# Designing a minibinder for a Roadblock/LAMTOR2 domain protein

The target is a Roadblock/LAMTOR2 domain-containing protein from an Acidobacteriota bacterium.

Target sequence: MNRMEKINEILGYMHSGTPDVEGCAIVSEDGLMIASAFPSQFDEGRIAGMTSTLLSLGSRTSEELGRGDLKQVFVKGEHGYVIAMSASEGTVFMVLTNEKAKLGLIFLDMKRTVAKIGETL

Starting binder sequence: MSLAERVIKILVSLGFEKKEVNLEVAKAKAAAKRRAKEEGISYEKAEALELLRLLREKIAEYKREANQ

The predicted pose of the binder on its target:
Amino acid sequence: MNRMEKINEILGYMHSGTPDVEGCAIVSEDGLMIASAFPSQFDEGRIAGMTSTLLSLGSRTSEELGRGDLKQVFVKGEHGYVIAMSASEGTVFMVLTNEKAKLGLIFLDMKRTVAKIGETL
Amino acid sequence: MSLAERVIKILVSLGFEKKEVNLEVAKAKAAAKRRAKEEGISYEKAEALELLRLLREKIAEYKREANQ
Repeated sequence: MNRMEKINEILGYMHSGTPDVEGCAIVSEDGLMIASAFPSQFDEGRIAGMTSTLLSLGSRTSEELGRGDLKQVFVKGEHGYVIAMSASEGTVFMVLTNEKAKLGLIFLDMKRTVAKIGETL
Repeated sequence: MSLAERVIKILVSLGFEKKEVNLEVAKAKAAAKRRAKEEGISYEKAEALELLRLLREKIAEYKREANQ
């Protein structure tokens, strides 16, 4: 199984195996889609760009305020969550959830998924 | 058009899968950050060196497969 197939499988397990996850993706820090597990109604280009913008602003904020390297960004909306964290070199793992998500489980599964992505990239 | 965008366009035109190319460019940019710090050169110069290295490697790969 080639690298991209393994990554797609890892994303599929996160999407189907963690309750209330509506989609997940690996994007570059510059907003390019690398791998995606989103239903087709989602615009992958916009997701990649918005994730990159969140990480860029988060990183600048963390550095300017003396908090160090960015570890993760968390957005809570009325209807759910957007969560992004650094994966391997120059890549970002992001997850979209509905409002019913159990955040402890989401964070646990995201950390495990990032570790698997790092072993594969 | 940036150098990164030109490299992506060239590699996709040769038949490399776009998301795979996006990953390789992301890795090249990460390597460029390290290189700029280690060698004391600008990020722009380091990025150019790493992206052109990527392009050269992929063109060689393309030529080997075309000759199979």

Every structure and effect on binding described here comes from computation, not experiment.

## Mutant 1: R34K

Is R34K likely to hurt the interaction, compared with the template (the best design so far)?

Prediction: No, it stays about the same. Binder Arg34, on the second helix, forms a salt bridge with Glu89 in a target loop. Lysine makes no lasting contact, so the bridge appears dispensable, at least while the positive charge remains. The template keeps arginine.

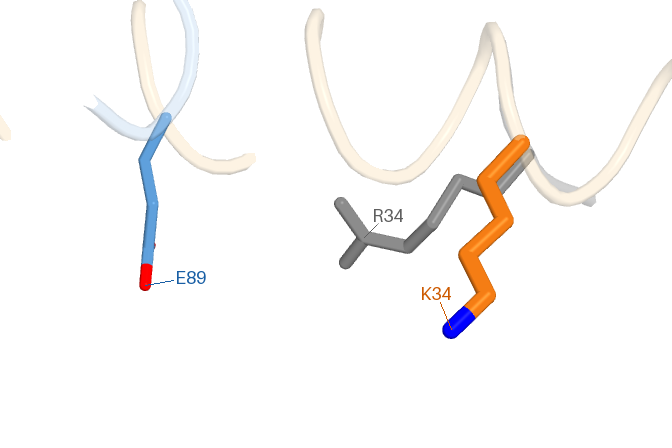
R34K beside target Glu89, with the old side chain gray, the new one orange and target residues blue. Each close-up shows one of several predicted models, with close polar atoms joined by dashes; the description keeps to bonds found in a majority of the models.

## Mutant 2: E20Q

Does the binder bind the target better with E20Q?

Prediction: No, far worse. Binder Glu20 pairs with Arg3 and rests against Met4, both on a target helix. With glutamine, similar in shape but neutral, the complex cannot be modelled confidently. Negative charge may matter near Arg3, and Glu20 stays.

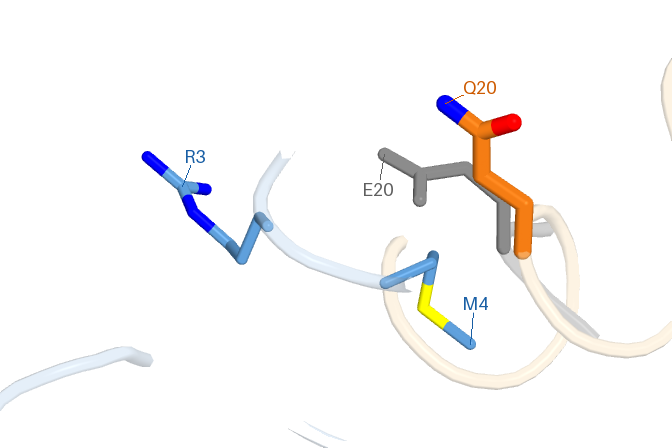
E20Q with target Arg3 and Met4.

## Mutant 3: K19R

For binding, is K19R an improvement or a regression?

Prediction: Neither; it performs on par. Binder Lys19 lies against target Met33 and Ile34 and forms a salt bridge with Glu44. Arginine, also long and positive, reproduces these contacts. The template is unchanged.

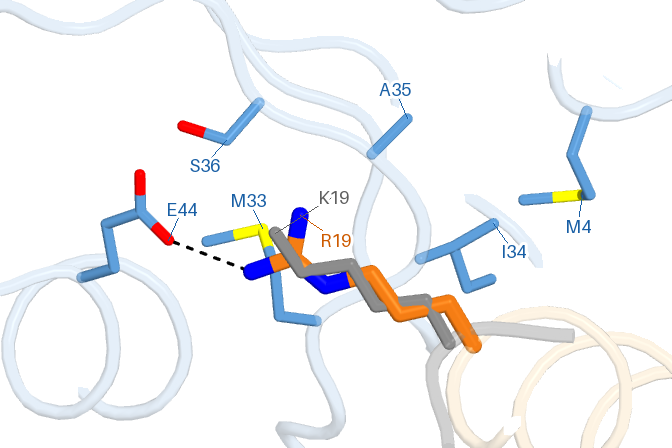
K19R with target Met33, Ile34 and Glu44.

## Mutant 4: K29S

Would you estimate that K29S strengthens, weakens or preserves binding?

Prediction: It weakens binding. Binder Lys29 both packs and pairs its charge with Asp30 in a target loop, whereas the short, neutral serine only grazes it. Binder Ile8 and Val25 gain contact with target Leu32, but apparently cannot compensate. Lys29 is kept.

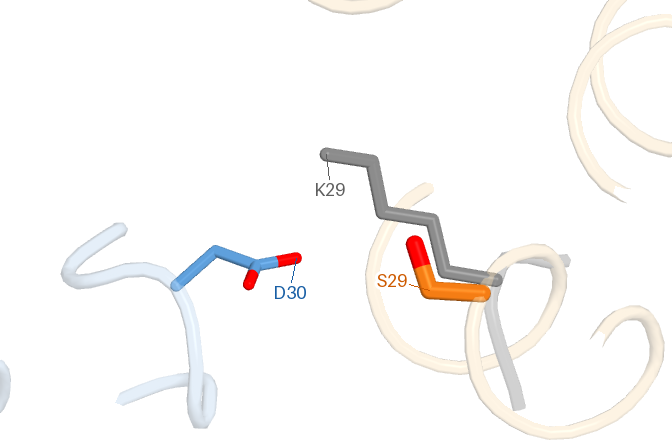
K29S beside target Asp30.

## Mutant 5: L23Q

If the binder carried L23Q, would its binding get stronger?

Prediction: No, it would weaken sharply. Binder Leu23 nestles against target Arg3, Ile34 and Leu121. Glutamine yields no reliable bound structure, plausibly because its polar amide suits these largely greasy surroundings poorly. Leucine stays.

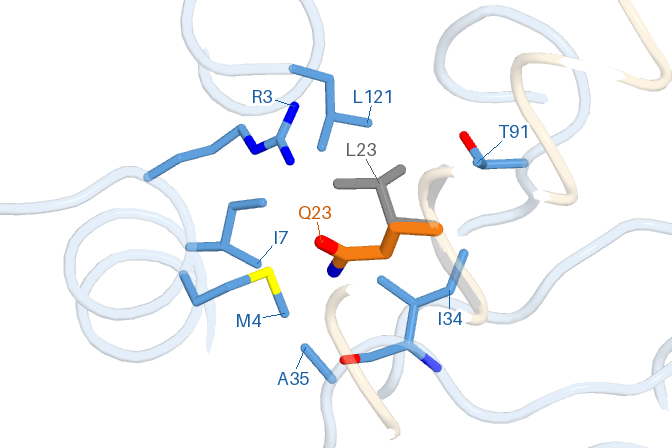
L23Q laid onto the template's pose, with target Arg3, Ile34 and Leu121.

## Mutant 6: A30E

Does the A30E mutant gain or lose affinity relative to the template?

Prediction: It loses a great deal. Binder Ala30 sits against target Glu89, and with glutamate the binder's placement becomes uncertain. The larger side chain probably crowds the loop, and like charges may add to the cost. The swap is dropped.

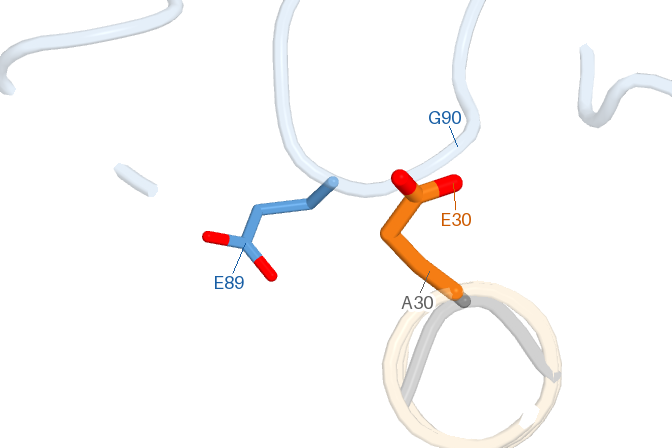
A30E with target Glu89 and Gly90.

## Mutant 7: K19V

Is K19V likely to hurt the interaction with the target?

Prediction: Yes, it likely does. No dependable pose emerges. Valine could offer a hydrophobic surface to target Met33 and Ile34, but it lacks the reach and charge that let lysine pair with Glu44, a likely reason for the decline. The template keeps Lys19.

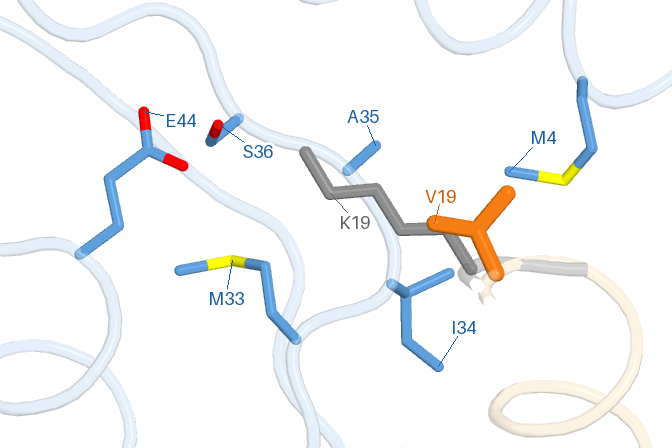
K19V with target Met33, Ile34 and Glu44.

## Mutant 8: L23V

Does the binder bind better with L23V?

Prediction: No, much worse. Valine is hydrophobic like leucine, yet the bound arrangement becomes uncertain. Being shorter, it may fail to fill the space between target Arg3, Ile34 and Leu121, and its branching near the backbone is less suited to a helix. Leu23 remains.

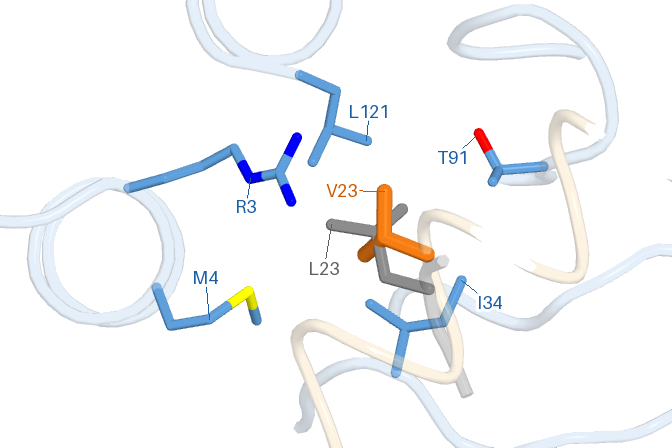
L23V with target Arg3, Ile34 and Leu121.

## Mutant 9: K19E

Is K19E an improvement or a regression in binding?

Prediction: A large regression. The swap puts a negative charge where lysine paired with target Glu44, and no trustworthy complex results. Repulsion would explain why this costs more than the neutral valine. It is not carried forward.

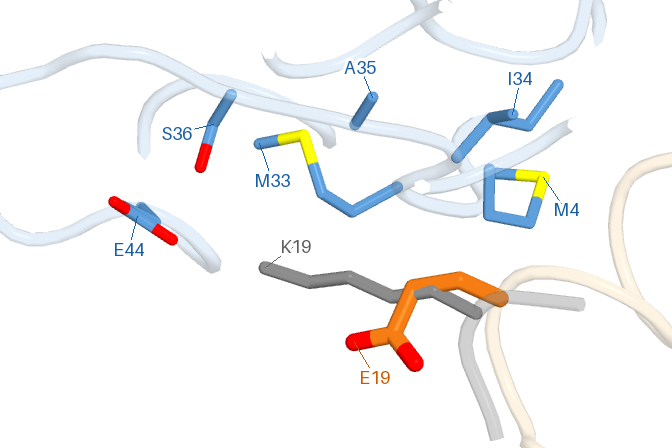
K19E with target Met33, Ile34 and Glu44.

## Mutant 10: K27M

What is your best estimate: does K27M strengthen, weaken or preserve binding?

Prediction: It strengthens binding. Binder Lys27 holds its positive charge close to target Arg3. Methionine removes that charge and packs against target Glu89 and Leu121. Relief from repulsion and new packing probably both help, even though binder Glu20 loses its salt bridge to Arg3. This mutant becomes the template.

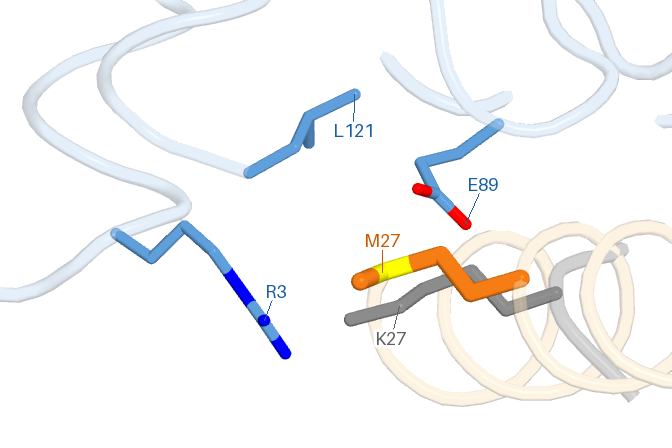
K27M with target Arg3, Glu89 and Leu121.

## Mutant 11: L23E

With L23E, would binding get stronger?

Prediction: No, it would become far weaker. In the new template, binder Leu23 touches target Met4 as well as Arg3, Ile34 and Leu121. Glutamate might seem a partner for Arg3, but it gives no convincing pose. Burying a charge among hydrophobic side chains is probably too costly, so leucine stays.

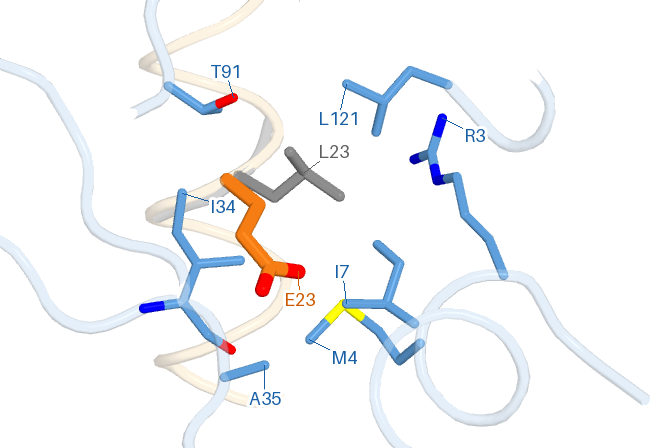
L23E laid onto the template's pose, with target Arg3, Met4, Ile34 and Leu121.

## Mutant 12: A30D

Compared with the template, does A30D gain or lose affinity?

Prediction: It loses heavily. Where alanine meets target Glu89, aspartate presses against both Glu89 and Gly90 and brings like charges together. As with glutamate, crowding and repulsion are plausible causes. Ala30 is retained.

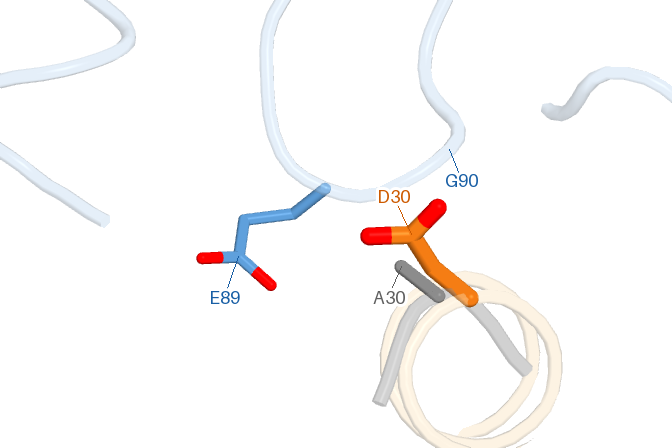
A30D with target Glu89 and Gly90.

## Mutant 13: L23V

Is L23V likely to hurt the interaction now that the template carries Met27?

Prediction: Yes, severely. Leucine's packing with target Arg3, Met4, Ile34 and Leu121 gives way to a complex that cannot be placed with confidence. Met27 evidently cannot make up for the shorter side chain, and the template is unchanged.

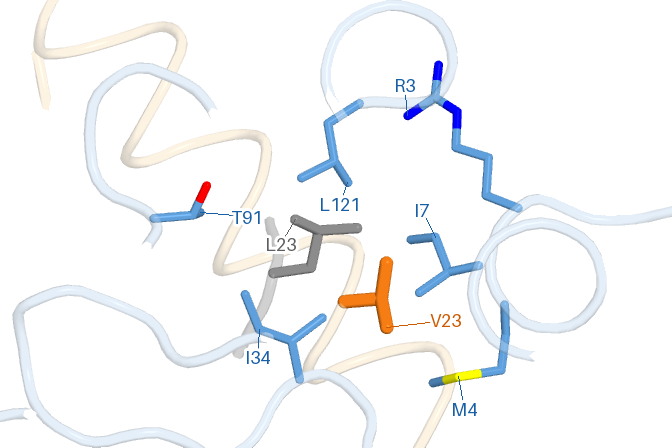
L23V with target Arg3, Met4, Ile34 and Leu121.

## Mutant 14: A26Y

Does the binder bind the target better with A26Y?

Prediction: No, worse. Binder Ala26, midway along the contacting helix, only brushes target Ser28, Ile34, Glu89, Gly90 and Thr91. Tyrosine packs against Ile34, Gly90, Thr91 and Leu121 and hydrogen-bonds to the Glu89 backbone. Elsewhere, binder Ile8 reaches target Leu32, Asn22 packs against Met33, and Lys19 hydrogen-bonds to Ser36.

However, binder Lys19 loses target Met33, Leu23 loses Leu121, and Glu24 loses its salt bridge to Arg3. The ring seems to make room by displacing its neighbours, so alanine stays.

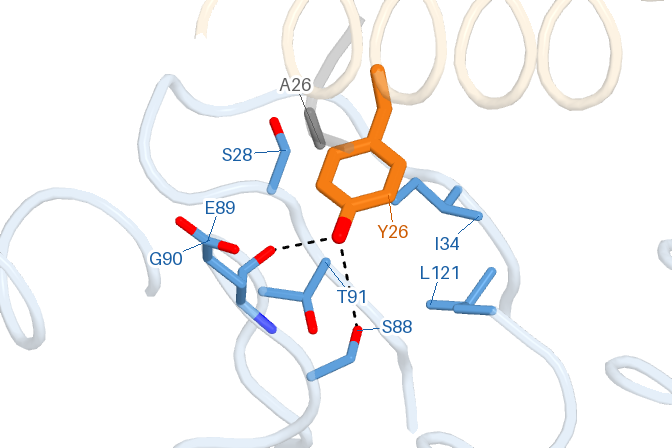
A26Y with target Ile34, Glu89, Gly90, Thr91 and Leu121.

## Mutant 15: E20L

In terms of binding, is E20L an improvement or a regression?

Prediction: A regression. In this template, binder Glu20 simply packs against target Met4, and so does leucine. Binder Met27 even gains contact with target Arg3, and Lys29 with Asp30. The contacts do not explain the decline, though leucine, like glutamine, removes a negative charge near Arg3. Glu20 is kept.

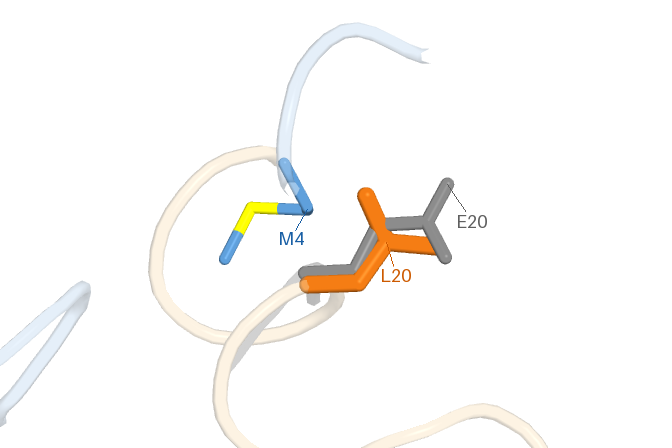
E20L beside target Met4.

## Mutant 16: K19R

On the Met27 template, would you expect K19R to strengthen, weaken or preserve binding?

Prediction: It strengthens binding. Arginine keeps lysine's packing against target Met33 and Ile34 and its salt bridge to Glu44, and adds a hydrogen bond to Ser36 on a target strand. Binder Lys29 also gains packing against target Asp30.

The Ser36 bond was absent when the same swap made no difference in mutant 3, so the benefit may depend on how the surrounding helix sits. This mutant becomes the template.

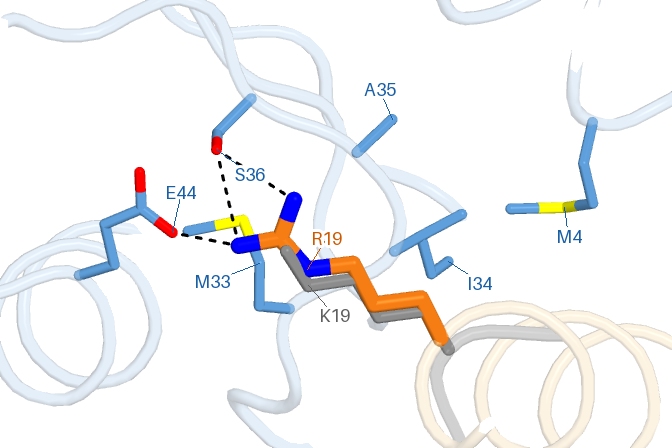
K19R with target Met33, Ile34, Ser36 and Glu44.

## Mutant 17: A30R

If the binder carried A30R, would it bind more strongly?

Prediction: No, far more weakly. Arginine extends alanine's contact with target Glu89 to Gly90 and forms a salt bridge with Glu29, but binder Met27 loses target Leu121. Since both charges fare badly here, size is the likelier common problem. Alanine remains.

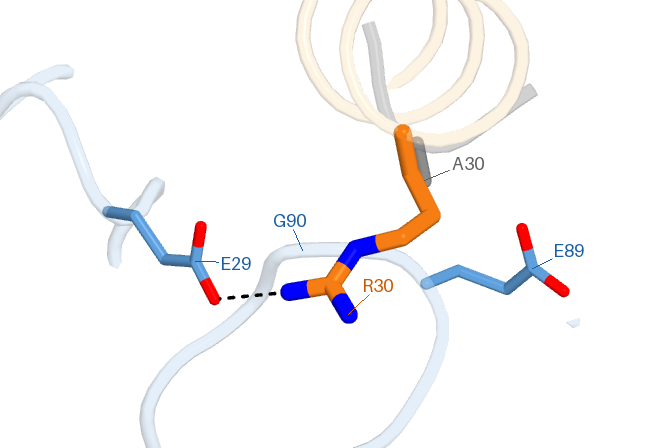
A30R with target Glu29, Glu89 and Gly90.

## Mutant 18: R34D

Does R34D gain or lose affinity relative to the template?

Prediction: It loses a great deal. Binder Arg34's salt bridge to target Glu89 disappears, and aspartate finds no stable partner. Lysine lost that bridge without penalty, so the likelier cause is a negative charge facing an acidic loop. The swap is not kept.

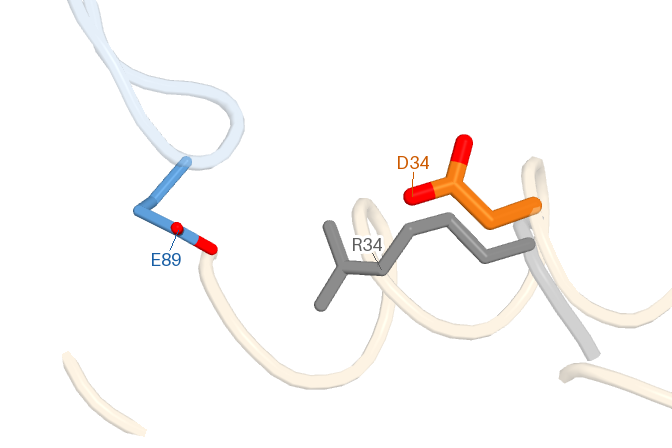
R34D beside target Glu89.

## The final design

The best design is mutant 16, carrying K19R/K27M. It has a confidently modelled interface and is predicted to bind far better than the starting design.

Final binder sequence: MSLAERVIKILVSLGFEKREVNLEVAMAKAAAKRRAKEEGISYEKAEALELLRLLREKIAEYKREANQ

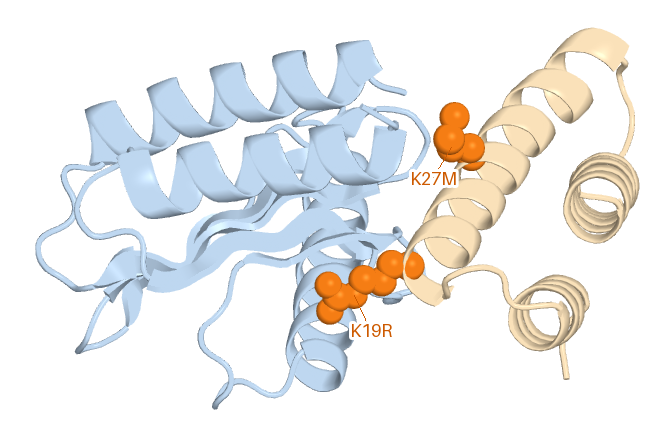
The whole final complex, with the target pale blue, the binder pale orange and side chains that differ from the start as orange spheres.

## What this target wants from a binder

The predictions favor a helix with a snug hydrophobic centre. Binder Leu23 fits against target Arg3, Ile34 and Leu121, where shorter, polar and charged replacements all fare badly. Beside it, position 27 does better with methionine, which reaches Leu121, than with a positive charge near Arg3. Positions 26 and 30 favor alanine: larger residues add contacts in some models yet lower predicted binding.

Around that centre, the predictions favor charges that complement the target. Position 19 needs a long, positive side chain for target Glu44, with arginine preferred alongside Met27. Glutamate suits position 20, near Arg3, and lysine suits position 29, opposite Asp30. Position 34 accepts arginine or lysine near Glu89.

Binder Asn22 packs against target Leu32 and hydrogen-bonds to the Met33 backbone, while binder Glu24 and Lys33 pair with target Arg3 and Glu29, respectively. These positions were never varied, so their importance is untested.

Above all, the predictions argue against replacing Leu23, adding bulk at 26 or 30, and placing acidic residues at 19, 30 or 34.